The target was the endoribonuclease YbeY: MKLNLSLQQAFKSPDLALKRAHIKKAIETTLDHVEVKTDSEIGIACVDHEQSHRLNLEYRGKDKSTNVLSFPSDIPEEVLPLLDARPLGDLVICIPVVLDEAIEQHKTAQAHFMHMLVHGTLHLLGYDHETSDEDAEEMEALEIEILAKLGLENPYQEQ

The starting binder was a 120-residue nanobody: EVQLVESGGGLVQPGGSLTLSCAASGSIVRIFLMAWYRQAPGKKRELVAGILDDGKTVYMDSVKGRFTISRDNAKNSVYLQMNSLRAEDTAVYYCAAIPYRIWVSTNGYWGQGTLVTVSS

A model of the two together, with the target as the first chain:
């Protein structure tokens, strides 16, 4: 399976070095784990509070920034067989929120950013944590397993 | 910004034919997918046919062999040739255009709809 990654760093922080190879690895590991065998495309935008806030308000009706926004592709399912690669959609990641959350949760910025990539990618694939406790536990279990394959600790362990 | 203008709807007898047209105008946005959807009263909107900018097509099963979608990229126009029309084809038909995206998924653009009535 080949992943086409479009990366836009509209915001950069000296506290988090973003490497294309690490971003691609996190997403590929997620896709492989849930057995996506089709070549895929994904867009990743790293943004500040203002851009995250604007998108969250415009598309979600929430008047605040947030750590990650997932925008699934609008391409109808009937069209997908005609495409060389499945368009998963876009993730918009608010770097300042990720940095603040990493401090609050006693994680490195890198580990938390990688978790947001895995979490957001699962959302683009249709996994959901808001429909029931069972769905939330399923998604969290997948995240733990995928992050372990990336050499990262369980993000849901109590401290 | 893209605006879609539909035409060609009307009243037709069973077995008849209609050609729907839709022209996209506005900004210089590249349009990846142009499609026709329809919505009958009390039903969900459904994809009827779609055509990519490279000419590849998709059709819903109930219209295969009766409907033909085509596209003129120079005019940003899409056409739906509807033959052997049936009462079940009665619906409001909508033109849709999905542009190439930049980095944020956006909803496609939609026309206002054109009514097709197949009736004796």
């Amino acid at each position: 399976m080949k992943l086409n990654l479009s990366l836009q760093q509209a915001f950069k922080s000296p506290d988090l070095a973003l490497k294309r190879a690490h971003i691609k690895k996190a997403i590929e590991t997620t896709l492989d784990h849930v057995e996506v065998k089709t070549d895929s495309e994904i867009g990743i935008a790293c943004v500040d509070h203002e851009q995250s806030h604007r998108l969250n308000l415009e598309y979600r009706g929430k008047d605040k920034s947030t750590n990650v926004l997932s925008f699934p592709s609008d391409i109808p399912e009937e069209v997908l067989p005609l495409l060389d690669a499945r368009p998963l959609g876009d993730l918009v990641i608010c770097i300042p929120v990720v940095l603040d959350e990493a401090i609050e949760q006693h994680k490195t910025a890198q580990a938390h950013f990688m978790h947001m990539l895995v979490h957001g990618t699962l959302h683009l694939l249709g996994y959901d944590h808001e429909t029931s406790d069972e769905d939330a536990e399923e998604m969290e279990a997948l995240e733990i397993e995928i992050l372990a394959k990336l050499g990262l600790e369980n993000p849901y362990q109590e401290q | 910004e893209v605006q879609l203008v539909e035409s060609g709807g009307g009243l037709v007898q069973p077995g008849g034919s209609l050609t729907l047209s839709c022209a996209a105008s506005g900004s210089i946005v590249r349009i990846f997918l142009m499609a026709w959807y329809r919505q009958a009263p009390g039903k969900k909107r459904e994809l009827v046919a779609g055509i990519l900018d490279d000419g590849k097509t998709v059709y819903m099963d109930s219209v295969k062999g009766r409907f033909t979608i085509s596209r003129d990229n120079a005019k940003n126009s899409v056409y739906l040739q509807m033959n052997s029309l049936r009462a079940e084809d009665t619906a409001v038909y909508y033109c849709a255009a999905i542009p190439y995206r930049i980095w944020v998924s956006t909803n496609g653009y939609w026309g206002q709809g054109t009514l097709v009535t197949v009736s004796s």

The site combined a patch of YbeY's strands, including Gln8, Glu41 to Ala45, Phe71 and Asp90, with a helix bearing Leu55, Glu58 and Tyr59 and a loop-and-helix stretch from Asp74 to Asp84. The nanobody's CDR3 lay mainly over the strands, while CDR1 and CDR2 met the target between Ile75 and Leu83. Numbering is sequential along each chain and follows no antibody scheme. Every structure and binding effect described here was predicted by computation, not measured.

The first design, with the starting binder as baseline, put valine in place of Lys56 and asparagine in place of Ser105. Lys56, in CDR2, had rested against target Leu82 and hydrogen-bonded to its backbone, while the backbone of Ser105, in CDR3, had bonded to target Asp90. This variant was expected to bind more weakly than the baseline. It could not be placed reliably on the target, so the cause remained open, and neither mutation was kept.

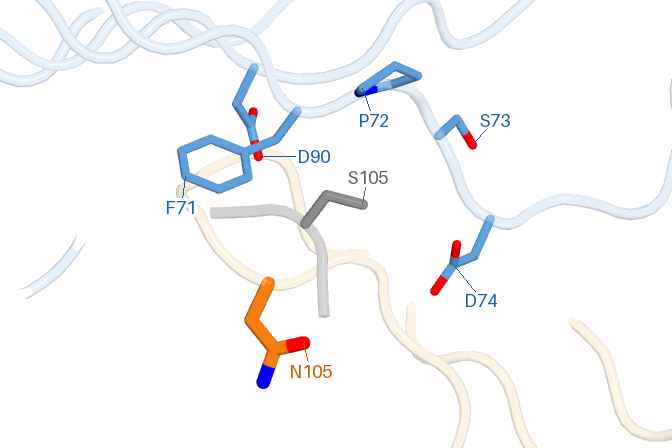
Asparagine (orange) in place of binder Ser105 (gray), with target Phe71, Asp74 and Asp90 among the residues in blue. Throughout, dashed lines are the polar contacts of just the one model drawn; some don't hold up in repeat predictions, and the text doesn't count them.

The next design had arginine in place of Tyr100, a CDR3 residue with no consistent target contact. With this mutation, predicted affinity rose sharply, and the design became the baseline. Arg100 formed a salt bridge with target Glu41. Its binder neighbours adjusted too: Arg101 reached target Gly43 and the backbone of Ile42, and Ile102 met target Phe71, although some contacts disappeared, including the hydrogen bond from binder Trp103 to target Gln8. Pairing a positive side chain with the acidic strand probably helped seat the loop.

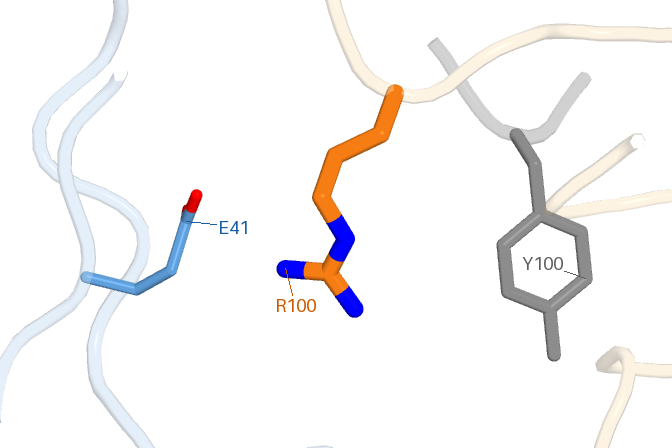
Arginine in place of binder Tyr100, with target Glu41.

Leucine in place of Arg101 was then paired with phenylalanine in place of Ile102. Arg101 had formed salt bridges with target Glu41 and Asp90, touched Ser6 and Gly43, and bonded to the Ile42 backbone. Ile102 had lain against target Phe71 and Asp90, bonding to the latter through its own backbone. Carrying both mutations, the nanobody was predicted to bind far worse than the baseline. Leu101 only grazed target Asp90, and Phe102 occupied the strand surface that the arginine had covered. Lost charge pairing was a likely cause, though this design could not separate the mutations.

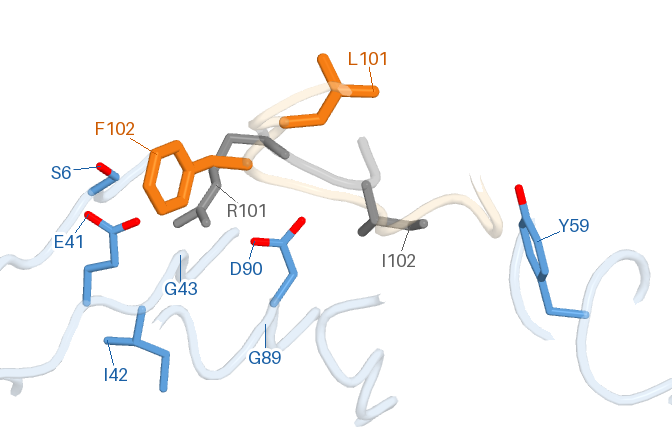
Leucine in place of binder Arg101 and phenylalanine in place of Ile102, with target Ser6, Glu41, Gly43 and Asp90.

Isoleucine in place of Lys56 changed only the residue that hydrogen-bonded to the backbone of target Leu82. The computed result was a loss of binding relative to the baseline. Ile56 still touched Leu82, but its side chain could not donate a hydrogen bond. Binder Leu52 also lost contact with that leucine, and binder Arg101 lost its bond to target Ile42. This suggested that the lysine's amino group supplied something that nonpolar contact alone did not replace.

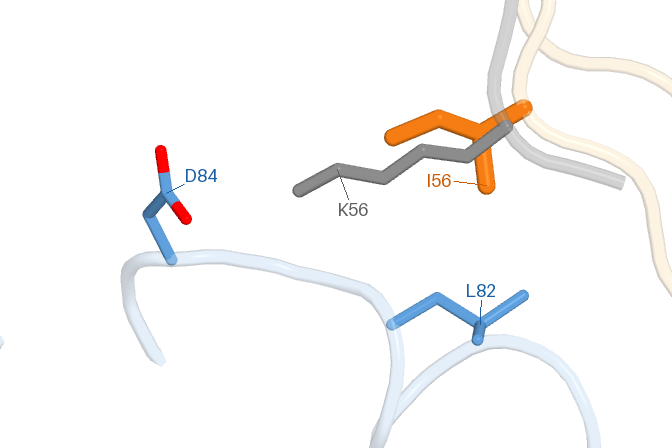
Isoleucine in place of binder Lys56, with target Leu82 and Asp84.

Another design put glycine in place of Leu33 and serine in place of Trp103. Leu33, in CDR1, had touched target Pro76 and Val79, and Trp103 had spread across target Gln8, Gly43 to Ala45 and Asp90. The modelled interaction lost much of its strength against the baseline. No dependable binding geometry emerged. Both mutations removed nonpolar bulk from the interface, and either could have been responsible.

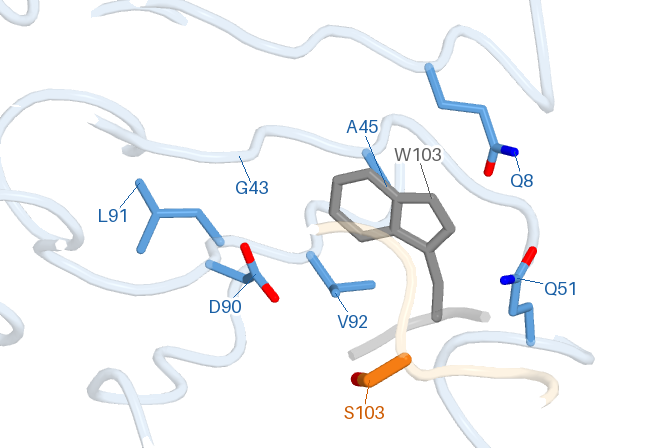
Serine in place of binder Trp103, overlaid on the baseline pose, with target Gln8, Gly43, Ala45 and Asp90.

Leucine in place of Arg101 was next tried alone, replacing the side chain that bridged target Glu41 and Asp90. The prediction was for binding much weaker than the baseline's. The nanobody shifted, Leu101 settled against target Ser73, and binder Ile102 lost its packing against target Phe71 and Asp90. This mutation was therefore damaging by itself, probably because the arginine had held CDR3 in register between the acidic residues.

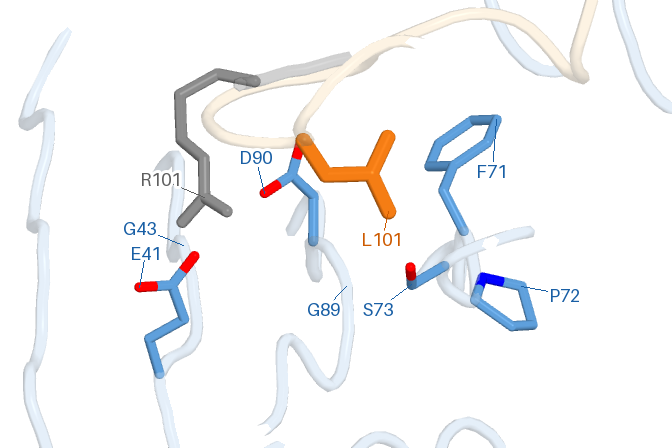
Leucine in place of binder Arg101, with target Glu41, Phe71, Ser73 and Asp90.

Phenylalanine in place of Lys56 came with tyrosine in place of Arg100. The old residues had bonded to the target's Leu82 backbone and Glu41, respectively. Binding was expected to be far weaker than the baseline's. The variant's placement was uncertain, but the result agreed with the earlier single mutations, which had favored lysine at binder position 56 and arginine at 100.

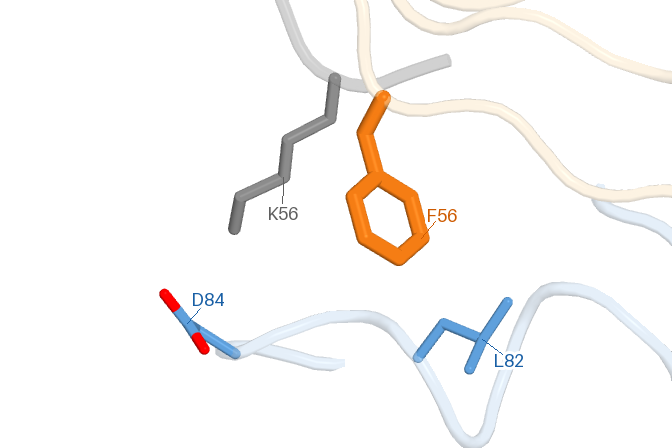
Phenylalanine in place of binder Lys56, with target Leu82 and Asp84.

In CDR2, tryptophan in place of Leu52 was combined with lysine in place of Thr57. Leu52 had nestled against target Val79 and Leu82, whereas Thr57 had only brushed Leu82. With these mutations, predicted affinity fell steeply from the baseline. There was no trustworthy pose to inspect. Tryptophan may have been too large for the space beside the target helix, although an effect of the lysine could not be excluded.

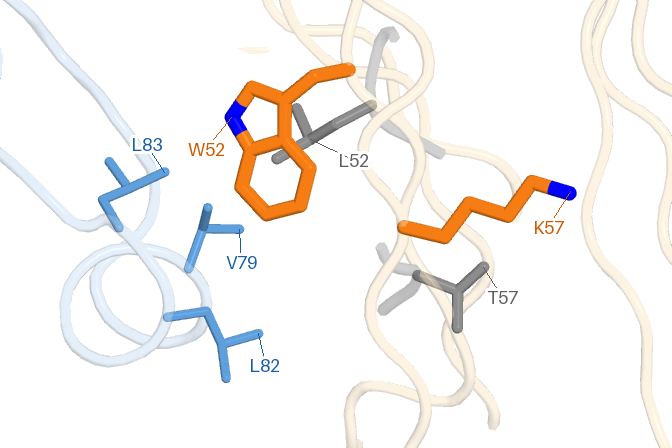
Tryptophan in place of binder Leu52 and lysine in place of Thr57, with target Val79, Leu82 and Leu83.

The following design had leucine in place of Arg100 and lysine in place of Arg101. Both arginines had paired with target Glu41, and Arg101 also with Asp90. So altered, the nanobody was predicted to bind far worse than the baseline. Its position on the target was unresolved. Keeping a positive charge at 101 was apparently insufficient when the charge at 100 was removed, but lysine was not tested alone.

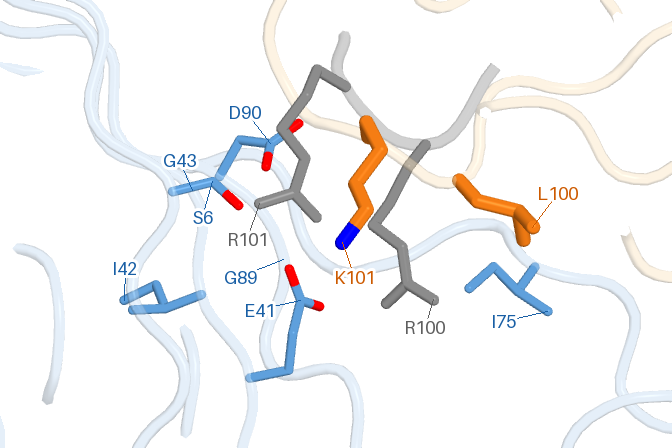
Leucine in place of binder Arg100 and lysine in place of Arg101, overlaid on the baseline pose, with target Glu41, Ile75 and Asp90.

Methionine in place of Thr57 was paired with arginine in place of Ile98. Thr57 had made only glancing contact with target Leu82, and Ile98, in CDR3, had no steady partner in the baseline. The computed result was a gain in binding, and both mutations entered the baseline. Met57 remained at the fringe of Leu82, while Arg98 formed a salt bridge with target Asp74. That charge pair offered a plausible explanation, though neither mutation was isolated.

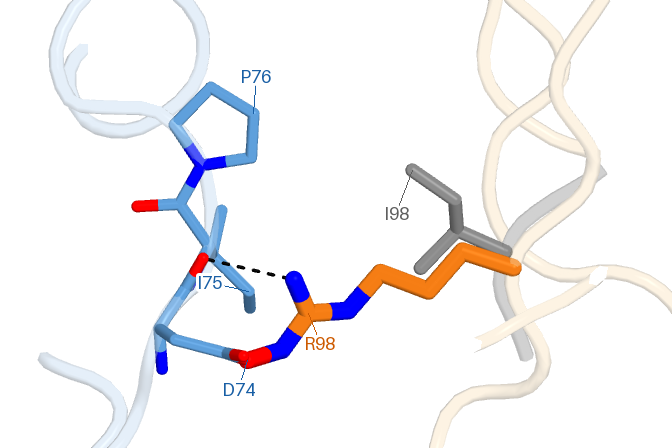
Arginine in place of binder Ile98, with target Asp74, Ile75 and Pro76.

Next came tyrosine in place of Leu52 and methionine in place of Arg98. Leu52 had touched target Val79 and Leu82, and Arg98 had paired with target Asp74. The modelled interaction was much weaker than the baseline's. No convincing complex was obtained. Crowding by an aromatic ring at 52, loss of the salt bridge, or both could have accounted for it.

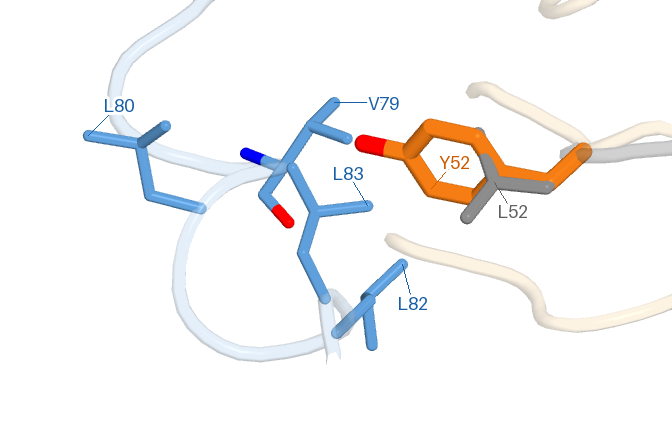
Tyrosine in place of binder Leu52, overlaid on the baseline pose, with target Val79, Leu82 and Leu83.

Proline in place of Leu52 and isoleucine in place of Arg101 changed the residues facing target Val79 and Leu82 on the helix and Glu41 and Asp90 on the strands. The prediction was for greatly weakened binding relative to the baseline. The pose was too uncertain to interpret. Isoleucine, like leucine before it, could not form the arginine's salt bridges, and proline may also have distorted CDR2.

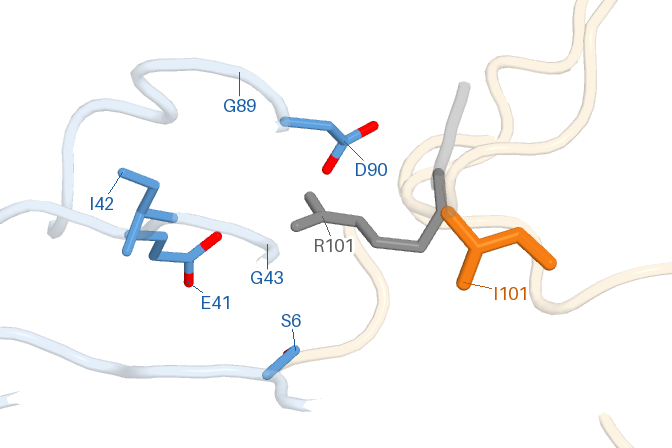
Isoleucine in place of binder Arg101, with target Ser6, Glu41, Gly43 and Asp90.

Phenylalanine in place of Ile31 was combined with leucine in place of Thr106. Ile31, in CDR1, had no lasting target contact, and Thr106, in CDR3, had hydrogen-bonded to target Glu58. This variant was expected to bind more strongly than the baseline, and it took over that role. Phe31 found no regular partner either, while Leu106 lay against target Glu58, Tyr59 and Phe71. Covering those aromatic rings may have outweighed the lost hydrogen bond, although Phe31 could have contributed indirectly.

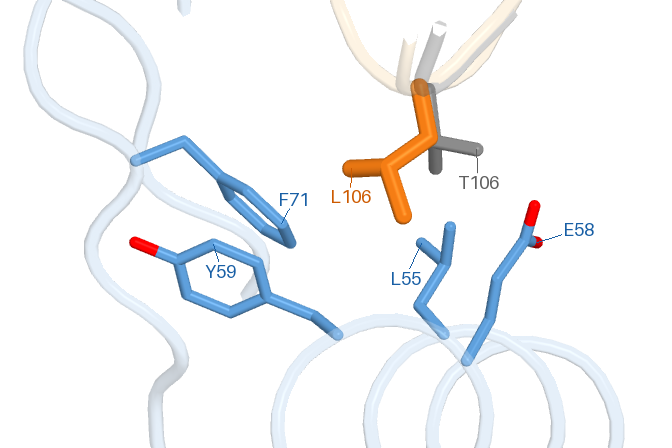
Leucine in place of binder Thr106, with target Leu55, Glu58, Tyr59 and Phe71.

Valine in place of Lys56 was then tried with tyrosine in place of Ile102. In this baseline, Lys56 had a salt bridge to target Asp84 as well as its hold on Leu82, and Ile102 sat against target Phe71 and Asp90. Carrying the pair, the nanobody was predicted to bind far worse. Tyr102 kept the old contacts and added hydrogen bonds to target Asp74 and the Pro72 backbone. Val56 retained only nonpolar contact with Leu82, and binder Leu33 and Leu52 lost touch with target Val79 and Leu82, respectively. The added bonds apparently did not offset the losses, and tyrosine's own effect remained unknown.

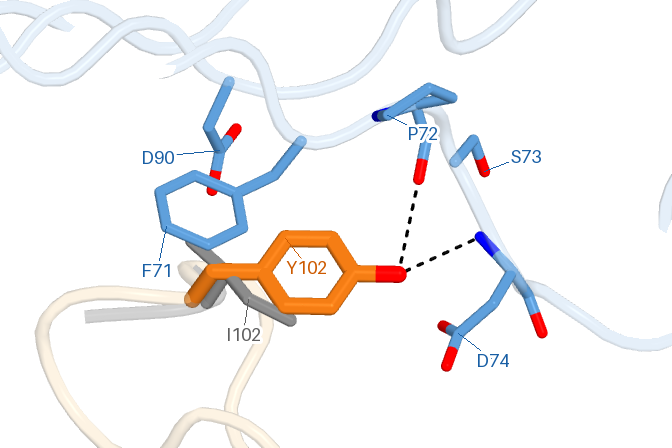
Tyrosine in place of binder Ile102, with target Phe71, Pro72, Asp74 and Asp90.

Another design put histidine in place of both Arg100 and Arg101, which between them had bridged to target Glu41 and Asp90. The computed result was a large loss of binding relative to the baseline. His100 hydrogen-bonded to Glu41, and His101 to target Ser6 and Asp90, but the salt bridges were gone. Histidine is shorter and mostly uncharged at neutral pH, which suggested that this patch needed arginine's charge or reach beyond simple hydrogen bonding.

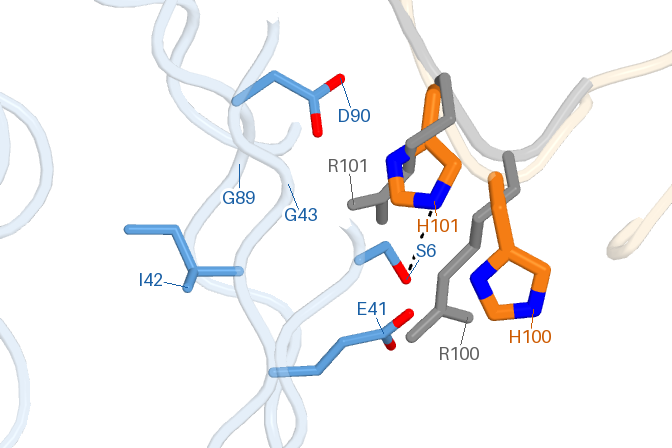
Histidines in place of binder Arg100 and Arg101, with target Ser6, Glu41 and Asp90.

Glutamine in place of Arg100 came with arginine in place of Leu106. Arg100 had paired with target Glu41, and Leu106 had covered target Glu58, Tyr59 and Phe71. The modelled interaction lost strength against the baseline. Gln100 touched target Ile75 instead, and Arg106 kept only Tyr59, forming no salt bridge with Glu58. Contacts around target Val79 also moved from the CDRs toward the framework. Positive charge thus seemed useful only where it actually engaged a partner.

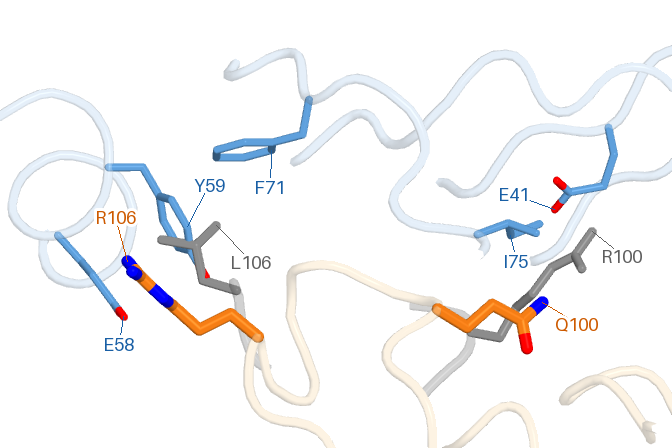
Glutamine in place of binder Arg100 and arginine in place of Leu106, with target Glu41, Glu58, Tyr59, Phe71 and Ile75.

Phenylalanine in place of Ile102 was paired with threonine in place of Leu106. Both old residues had touched target Phe71, with Ile102 also meeting Asp90 and Leu106 meeting Glu58 and Tyr59. The prediction was for binding far below the baseline's. The nanobody moved, leaving Phe102 against target Gly43 and Asp90 and Thr106 against Tyr59, to which its backbone bonded. Neither reached Phe71, and binder Arg101 lost its salt bridge to target Glu41. As in the earlier Phe102 design, the ring took up surface used by Arg101, so it may have pushed the loop out of register.

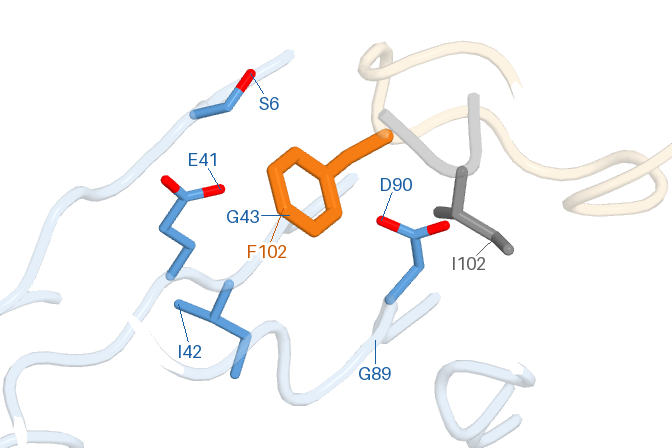
Phenylalanine in place of binder Ile102, with the old binder overlaid on the new pose, beside target Glu41, Gly43 and Asp90.

The best design overall carried phenylalanine in place of Ile31, methionine in place of Thr57, arginines in place of Ile98 and Tyr100, and leucine in place of Thr106. It was predicted to bind far better than the starting nanobody, with a confidently modelled interface.

Its sequence was: EVQLVESGGGLVQPGGSLTLSCAASGSIVRFFLMAWYRQAPGKKRELVAGILDDGKMVYMDSVKGRFTISRDNAKNSVYLQMNSLRAEDTAVYYCAARPRRIWVSLNGYWGQGTLVTVSS

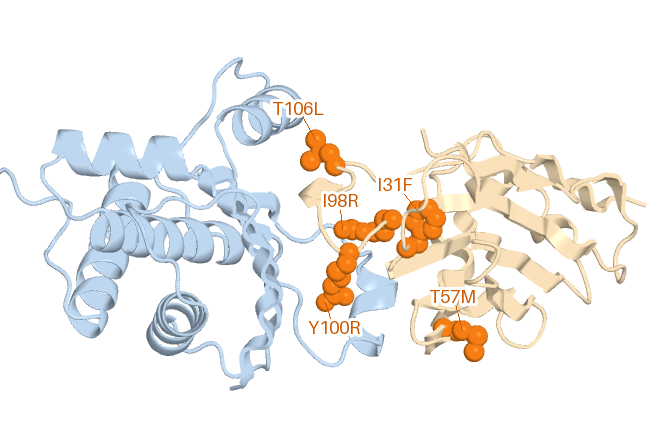
The whole final complex, with the target in pale blue, the binder in pale orange and the side chains that differ from the start as orange spheres.

Taken together, the predictions favored a CDR3 that met YbeY's acidic residues with long, positive side chains. The clearest cases, each supported by a single mutation, were binder Arg100 against target Glu41 and binder Arg101 between Glu41 and Asp90. Binder Arg98 against target Asp74, and Leu106 against target Tyr59 and Phe71, were favored only as members of pairs, whose other members, Met57 and Phe31, had no clear interface role. In CDR2, the predictions preferred Lys56, which could bond to the target's Leu82 backbone and reach Asp84.

Around these charges, the favored designs kept fitted nonpolar side chains: binder Trp103 across the target strands, Ile102 against target Phe71, and Phe32, Leu33 and Leu52 along the target stretch from Ile75 to Leu83. The predictions argued against neutral replacements at binder positions 56, 100 and 101. Less directly, because the mutations came in pairs, they also disfavored aromatic rings at 52 or 102, proline at 52, and small residues at 33 and 103.